Engineer: A glutamate on one helix of the target is ringed by antibody side chains in the starting model. The target is a BolA family transcriptional regulator from Zetaproteobacteria, and the binder is an antibody Fv.

The target sequence is: MEAELVRRRILGVYGDAKVFIEGEGCSLEVRIISDGFTNMPVLNRQKSIMKLFETELASGALHALSIKARTPAEANASVSGLVQLDM

The starting design is: VH: QVQLVQSGAEVKETGESLNISCKVSGNSFTADVISWVRQMPGNGLEWMGRILIFLDSTNYRPSFQGHVTISADKSTSTAYLQWRSLKASDTAMYYCARRGVALSPEEEDPGRQEIWGQGTMVTVSS VL: EIVMTQSPLTLPVTPGAPASISCRSSQSLVDINGISLLDWYLQKPGQSPQLLIYLASNRASGVPDRFSGSGSGTDFTLKISRVEAEDVGVYYCMQSPGLGDFGQGTRLEIK

Structure prediction before any mutation:
């Protein structure tokens, strides 16, 4: 999948998001920083992003999708040595 | 080592309900895409629908929409195909098939592994 | 709904000879990412189906390299470079996943 398409889909739901994409083709790692994740359980963050790629997950065009979704505050805490989510 | 074990053969009458199962072993069920496939006697394969387990999202071939229900129970790692009211034309072999999806960096990327169950024969008499 | 049409429907082959099976879709199978969403399956006599080729040209795990897939858009081909006795069965093409049905099947037979 192309990174610009991935970014565009995510920004359609999380308009403030900063989106970092690694990998290619059928295997992607996506890190997302957005205030939209505030008070949202990690599982629900992942489901909200995965739903945007349901067609590709179902078809097998995408068979690995790693999502790390954090608020800006959580991302800052990780930089300062408090790790709650992998970055 | 993922294995799909389907429930045993069924002999039913028209109008009866039926629930057949597909148990996934090897502990990757939550990330799976489970499909159901029909094969009528002497005929080819027909895709019926699928469930994306993580999202609890189903999609059906239009000809099966409303006639069958696909569901899953994450606590038992089991997918289901259900009829509220069987027809004689439901007599067929039914297969479940599984594709894995890697959802974290620590999961091994499954590539495109697809595992099929052994099939469940359903016979519906008038 | 996308219709998948296979030819031939029956394919007798001498052991060691090449075989080729055609699949045509009623609409393009190319997704928004440029990937052709076509899979090939084999159902050996008395067995469950098994995936051979995914996304037009990729061999599934454990599939011998004598099997290859090609094509894009609406026209696809499965080739077996040297047919062996264990290759007997019915071959199906299908749009992945299930936005169309399987093709009618091609029965490969040893002469």
């Amino acid at each position: 999948m192309e990174a610009e398409l991935v970014r565009r889909r995510i920004l359609g739901v999380y308009g403030d998001a900063k989106v970092f994409i690694e990998g290619e083709g059928c295997s992607l790692e996506v890190r997302i920083i957005s205030d939209g994740f505030t008070n949202m359980p990690v599982l629900n963050r992942q489901k909200s992003i995965m739903k945007l790629f349901e067609t590709e997950l179902a078809s097998g065009a995408l068979h690995a999708l790693s999502i790390k979704a954090r608020t800006p505050a959580e991302a800052n805490a990780s930089v300062s040595g408090l790790v709650q989510l992998d970055m | 080592q993922v294995q799909l074990v389907q429930s045993g053969a069924e002999v039913k009458e028209t109008g009866e309900s039926l629930n057949i199962s597909c148990k996934v072993s090897g502990n990757s069920f939550t990330a799976d895409v489970i499909s159901w496939v029909r094969q009528m006697p002497g005929n080819g394969l027909e895709w019926m629908g699928r469930i994306l387990i993580f999202l609890d999202s189903t999609n059906y071939r239009p000809s099966f929409q409303g006639h069958v229900t696909i569901s899953a129970d994450k606590s038992t790692s089991t997918a289901y195909l259900q009829w509220r009211s069987l027809k004689a034309s439901d007599t067929a072999m039914y297969y479940c098939a599984r594709r894995g999806v890697a959802l974290s960096p620590e999961e091994e990327d499954p590539g495109r592994q697809e595992i099929w169950g052994q099939g469940t024969m359903v016979t519906v008499s008038s | 709904e996308i219709v998948m049409t296979q030819s031939p429907l029956t394919l007798p082959v001498t052991p060691g000879a090449p075989a080729s099976i055609s699949c045509r879709s009623s609409q393009s199978l190319v997704d928004i990412n440029g990937i052709s969403l076509l899979d090939w399956y084999l159902q050996k006599p008395g067995q469950s189906p098994q995936l051979l080729i995914y996304l037009a040209s990729n061999r599934a795990s454990g599939v011998p390299d004598r099997f290859s897939g090609s094509g894009s858009g609406t026209d696809f081909t499965l080739k077996i470079s040297r047919v062996e006795a264990e290759d007997v069965g019915v071959y199906y093409c299908m749009q992945s996943p299930g936005l169309g049905d399987f093709g009618q099947g091609t029965r490969l037979e040893i002469k």

How do the two meet?

Analyst: Every structure and binding outcome here comes from prediction, not measurement. Numbering runs sequentially along each chain. Binder residues carry VH or VL, and all others are the target's.

That glutamate is Glu54. In CDR-H2, VH Arg50 forms a salt bridge with it, VH Ser57 hydrogen-bonds to it, and VH Leu52 and VH Leu55 rest against it. CDR-H3 pairs with the backbone of His63 and Leu65, while VL touches Met1, Ala58 and Ser59. Each mutant is built on and compared with the reference, the best design so far.

Engineer: Is VH Leu52→Ile together with VL Asn33→Tyr likely to harm binding?

Analyst: Yes, the predicted harm is large. In the reference, VH Leu52 lies against Glu54 and VL Asn33 against Met1. The mutant has no reliable bound arrangement. Either the earlier branching of isoleucine or the bulk of tyrosine might fit poorly, but their effects cannot be separated.

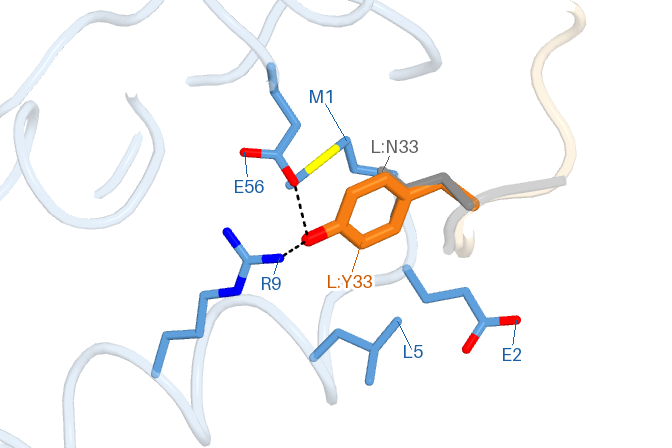
VL Asn33→Tyr, with the old side chain gray, the new one orange, and target Met1, Glu2, Leu5, Arg9 and Glu56 blue. Dashes in these pictures mark polar contacts in a single prediction; the text goes by what most predictions agree on, which may be fewer bonds.

Engineer: Does the VH Leu55→Glu mutant outperform the reference?

Analyst: No, it is predicted to bind far worse. The leucine lies along Lys47, Met50, Lys51 and Glu54, whereas the mutant cannot be placed with confidence. Despite the nearby lysines, a carboxylate probably suits this spot badly, giving up nonpolar packing and bringing negative charge toward Glu54.

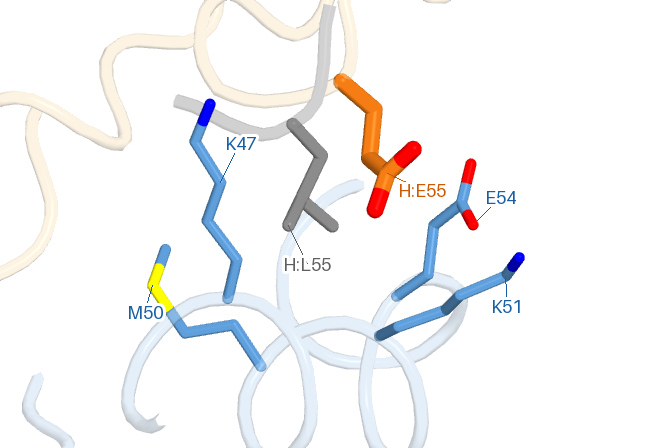
VH Leu55→Glu with target Lys47, Met50, Lys51 and Glu54.

Engineer: Does VH Ser57→Gly make this a better binder?

Analyst: No, a worse one in the prediction. The hydrogen bond to Glu54 disappears, and glycine only grazes that residue. Contacts also shift elsewhere, with VH Pro105 leaving Ser66, but the missing hydroxyl is the simplest explanation.

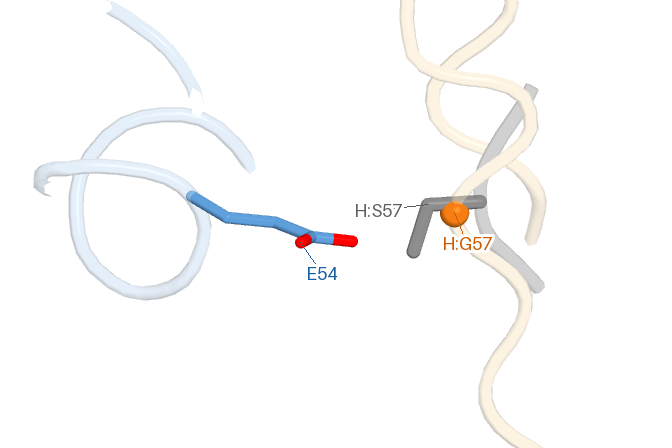
VH Ser57→Gly beside target Glu54.

Engineer: Would VH Ser57→Lys bind any differently from the reference?

Analyst: Yes, it is expected to bind more weakly. Lysine trades the serine's hydrogen bond for packing and a salt bridge with Glu54, but VH Arg50 loses its own bridge there and VH Leu55 comes off Lys47. The longer side chain seems to displace existing interactions.

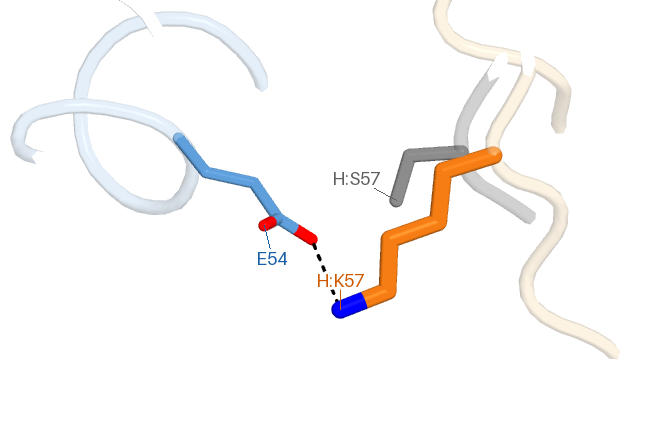
VH Ser57→Lys beside target Glu54.

Engineer: Does the VH Asp109→Tyr mutant lose or gain affinity?

Analyst: Neither, as modelled, so it is not kept. This CDR-H3 aspartate hydrogen-bonds to His63, while tyrosine finds no lasting partner. That bond may be dispensable, or offset by new contacts from VL Asn33 to Glu56 and VL Ile35 to Ala61.

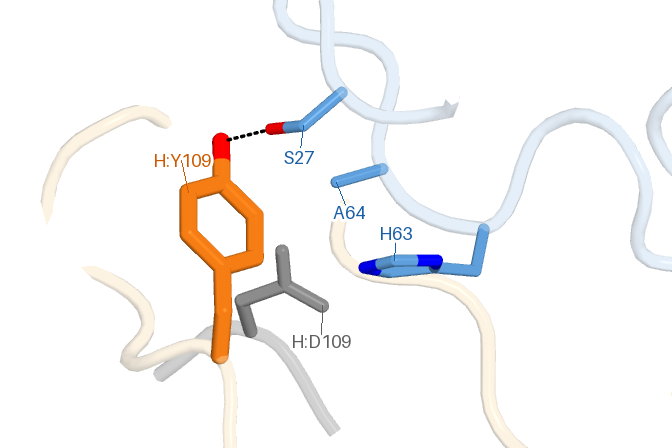
VH Asp109→Tyr with target Ser27, His63 and Ala64.

Engineer: Does VH Phe54→Tyr with VL Pro97→Phe weaken binding?

Analyst: No, predicted binding looks unaffected. Tyrosine keeps the ring's packing against Leu43, Gln46, Lys47 and Met50 and adds a hydrogen bond to Gln46. In CDR-L3, phenylalanine gives up the proline's contacts with Ala58 and Ser59, and the VH Arg50 salt bridge also goes. Gains and losses may cancel. The starting design remains the reference.

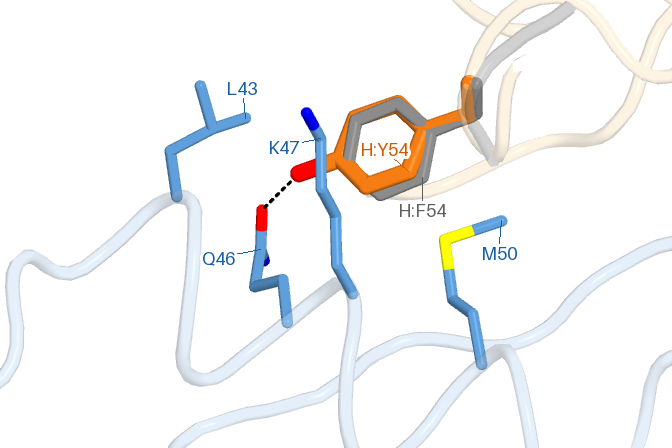
VH Phe54→Tyr with target Leu43, Gln46, Lys47 and Met50.

Engineer: Is VH Pro105→Arg likely to be harmful?

Analyst: No, it is predicted to be beneficial, and this mutant becomes the reference. The CDR-H3 proline rests on Ser66. Arginine instead lies along Glu29 and forms salt bridges with both Glu22 and Glu29. Its long, positive side chain plausibly helps by reaching an acidic patch on the target's strands.

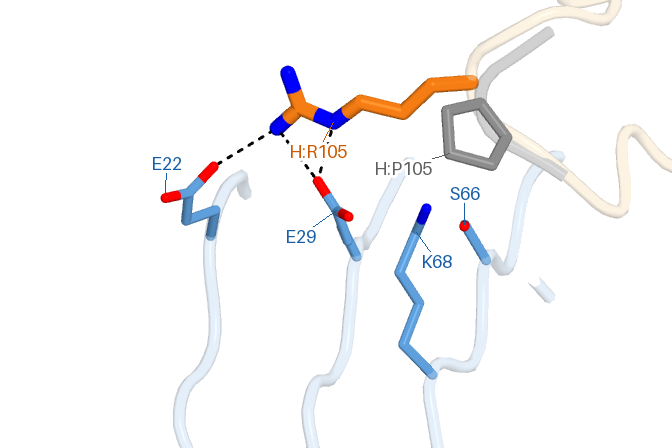
VH Pro105→Arg with target Glu22, Glu29, Ser66 and Lys68.

Engineer: Does VH Pro110→Leu outperform that new reference?

Analyst: No, they are predicted to perform alike, so proline stays. It only brushes His63, and leucine makes no persistent contact. Nearby in CDR-H3, VH Glu108 gains a hydrogen bond to Ser27 and VH Arg112 meets His63, without evident benefit.

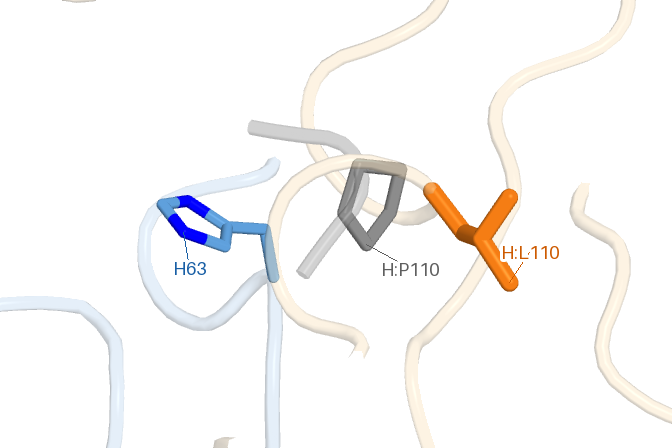
VH Pro110→Leu near target His63.

Engineer: Do VH Val33→Ile and VH Ala102→Ser together make a better binder?

Analyst: Yes, by prediction they do, and both are carried forward. In CDR-H1, isoleucine skims Leu57 and Ala58 just as valine does. In CDR-H3, serine keeps the alanine's backbone hydrogen bonds with His63 and Leu65 and its packing against Ala64. The contacts do not explain the gain, and neither mutation can be credited alone.

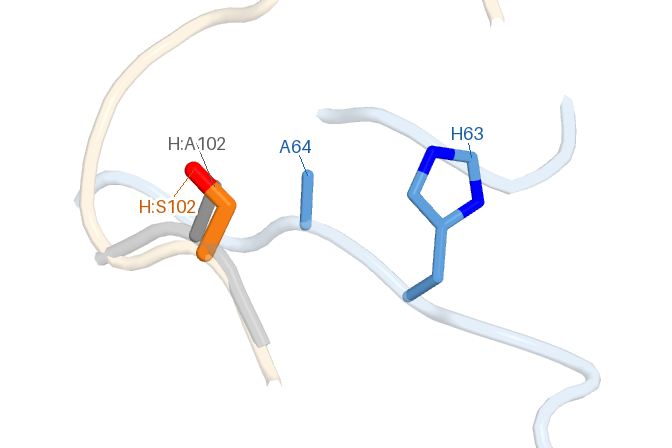
VH Ala102→Ser with target His63 and Ala64.

Engineer: Would VH Gly100→Arg change how well the antibody binds?

Analyst: Yes, computed binding is stronger, and the mutation joins the reference. Glycine hardly reaches His63, and arginine has no stable target contact, so the contacts offer no reason. Replacing a flexible glycine might steady CDR-H3, but that is conjecture.

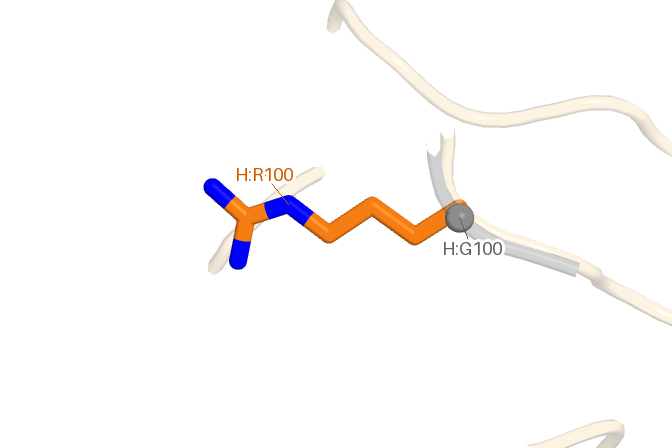
VH Gly100→Arg, with no target residue close enough to be drawn.

Engineer: Does VH Glu107→Arg bring a loss or a gain in affinity?

Analyst: Neither is predicted, and glutamate stays. Neither side chain engages the target consistently, which may be why this CDR-H3 position tolerates a charge reversal. VH Val101 slips off Leu57 at no apparent overall cost.

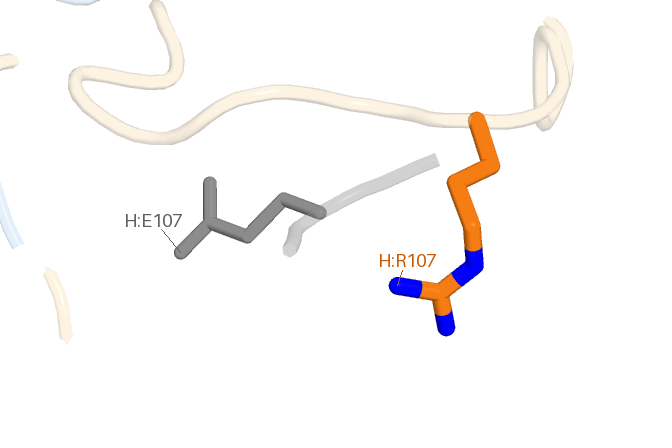
VH Glu107→Arg, with the old binder laid onto the new pose and no target residue near enough to be drawn.

Engineer: Does VL Ile35→Leu weaken binding?

Analyst: No, modelled binding looks unchanged, and the reference stands. Both side chains sit against Ala61 from CDR-L1, so this small nonpolar contact appears to accept either shape.

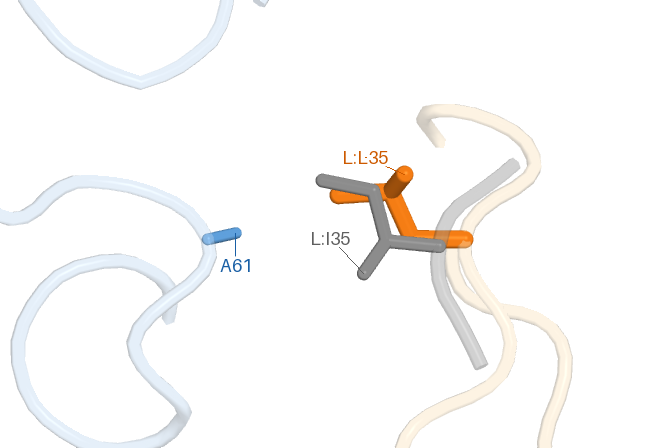
VL Ile35→Leu beside target Ala61.

Engineer: Is VH Arg99→Lys likely to hurt binding?

Analyst: Yes, it is predicted to hurt. This CDR-H3 arginine hydrogen-bonds to the backbone of Leu57 and Ala58, while lysine holds only Ala58. Since the charge is the same, the likely advantage is arginine's broad guanidinium group, which can span neighbouring carbonyls.

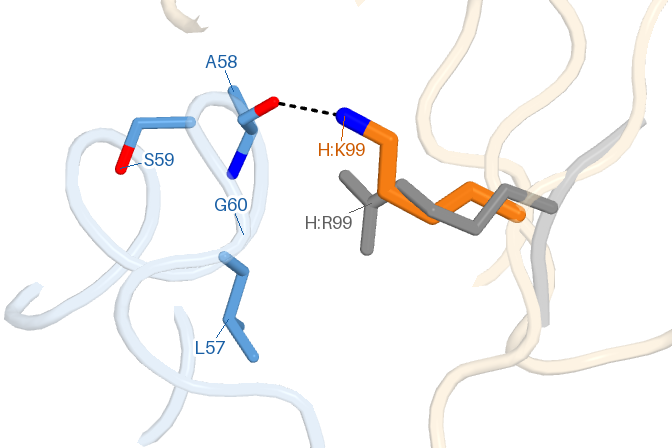
VH Arg99→Lys with target Leu57, Ala58, Ser59 and Gly60.

Engineer: Does the mutant with VH Phe54→Asp and VL Asn33→Phe outperform the reference?

Analyst: No, its predicted binding falls far short. The VH ring covers Leu43, Gln46, Lys47 and Met50, whereas aspartate scarcely reaches Lys47 and Met50. VL position 33 switches from Met1 to Glu56. Lost aromatic packing is a plausible cause, but the VL mutation may contribute, since both mutants with a ring at that position fare badly.

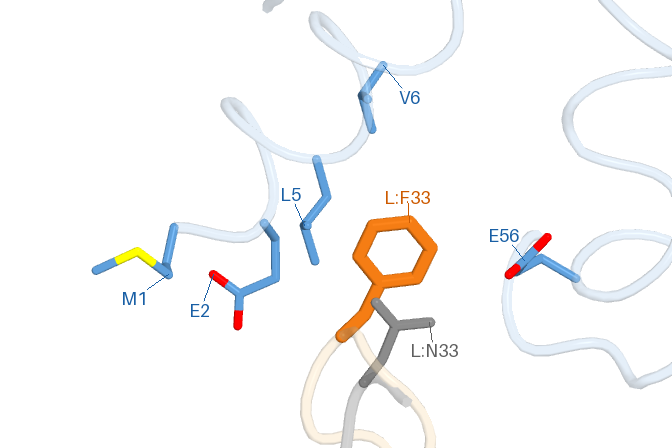
VL Asn33→Phe with target Met1, Glu2, Leu5, Val6 and Glu56.

Engineer: Does VH Ser57→Asn improve the binder?

Analyst: No, it is predicted to be much worse. Serine hydrogen-bonds to Glu54, and the mutant gives no trustworthy pose to compare. Taken with glycine and lysine, this suggests the position needs both small size and a well-placed hydroxyl.

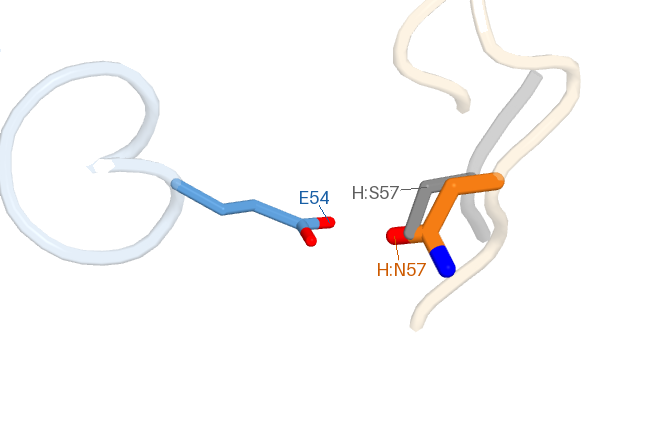
VH Ser57→Asn near target Glu54, with the mutant laid onto the earlier design's pose.

Engineer: Would VH Ser102→Tyr leave binding any different?

Analyst: Yes, weaker in the prediction. The backbone hydrogen bonds with His63 and Leu65 and the packing against Ala64 all persist, and the ring even adds contact with His63. These contacts do not account for the loss, though a bulky ring may strain a place where alanine and serine fit.

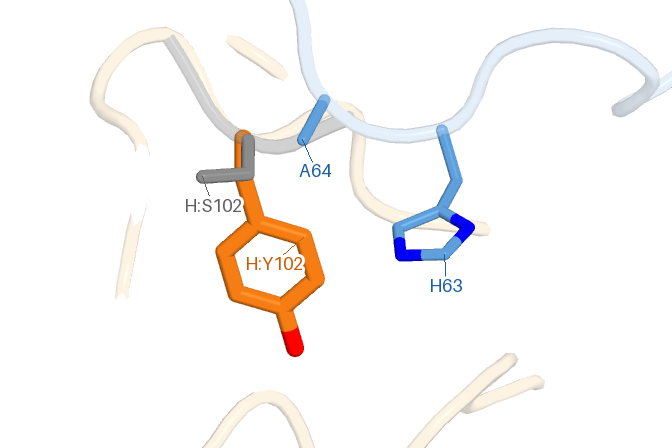
VH Ser102→Tyr with target His63 and Ala64.

Engineer: Does the VH Val101→Asn mutant gain or lose affinity?

Analyst: It loses a great deal of predicted affinity. Valine sits against Leu57, while asparagine meets His63 instead. VH Arg105 also loses its Glu22 salt bridge, and VH Asp109 leaves His63. The Leu57 contact disappears harmlessly in the VH Glu107→Arg mutant, so the damage probably involves a wider rearrangement of CDR-H3 around the polar side chain.

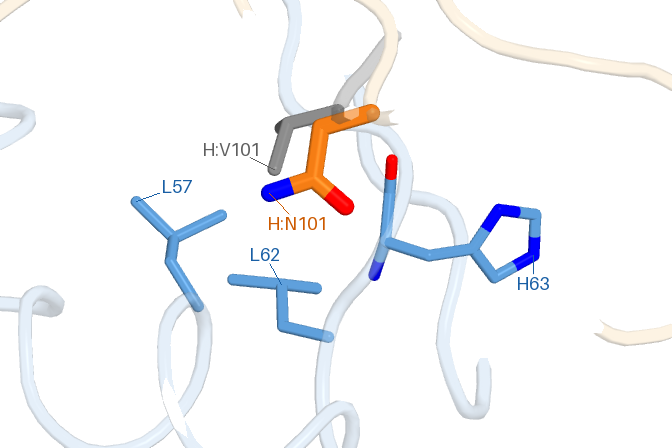
VH Val101→Asn with target Leu57, Leu62 and His63.

Engineer: Which design comes out best overall?

Analyst: The one carrying VH Val33→Ile, VH Gly100→Arg, VH Ala102→Ser and VH Pro105→Arg. It is predicted to bind far better than the starting design, with a confidently modelled interface.

Its sequence is: VH: QVQLVQSGAEVKETGESLNISCKVSGNSFTADIISWVRQMPGNGLEWMGRILIFLDSTNYRPSFQGHVTISADKSTSTAYLQWRSLKASDTAMYYCARRRVSLSREEEDPGRQEIWGQGTMVTVSS VL: EIVMTQSPLTLPVTPGAPASISCRSSQSLVDINGISLLDWYLQKPGQSPQLLIYLASNRASGVPDRFSGSGSGTDFTLKISRVEAEDVGVYYCMQSPGLGDFGQGTRLEIK

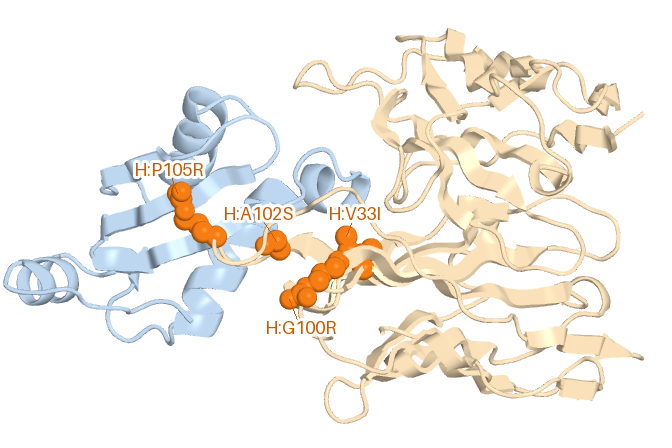
The whole final complex, with the target pale blue, the binder pale orange, and side chains that differ from the start as orange spheres.

Engineer: What does this target want from a binder?

Analyst: Along the helical face from Leu43 to Glu54, the predictions favor an aromatic ring at VH 54, nonpolar leucine at VH 55, and a small hydroxyl at VH 57, which holds Glu54 alongside VH Arg50 and VH Leu52. In CDR-H3, they favor arginine at VH 99 for the Leu57 and Ala58 backbone, nonpolar valine at VH 101, a small residue at VH 102 where the backbones pair, and arginine at VH 105 for Glu22 and Glu29. Arginine at VH 100 also helps, as does the combination of VH Ile33 and VH Ser102, for reasons the contacts leave open.

They disfavor an acid at VH 55, glycine, lysine or asparagine at VH 57, lysine at VH 99, asparagine at VH 101 and a bulky ring at VH 102. Isoleucine at VH 52, aspartate at VH 54 and aromatics at VL 33 are also suspect, though each appears only alongside another mutation.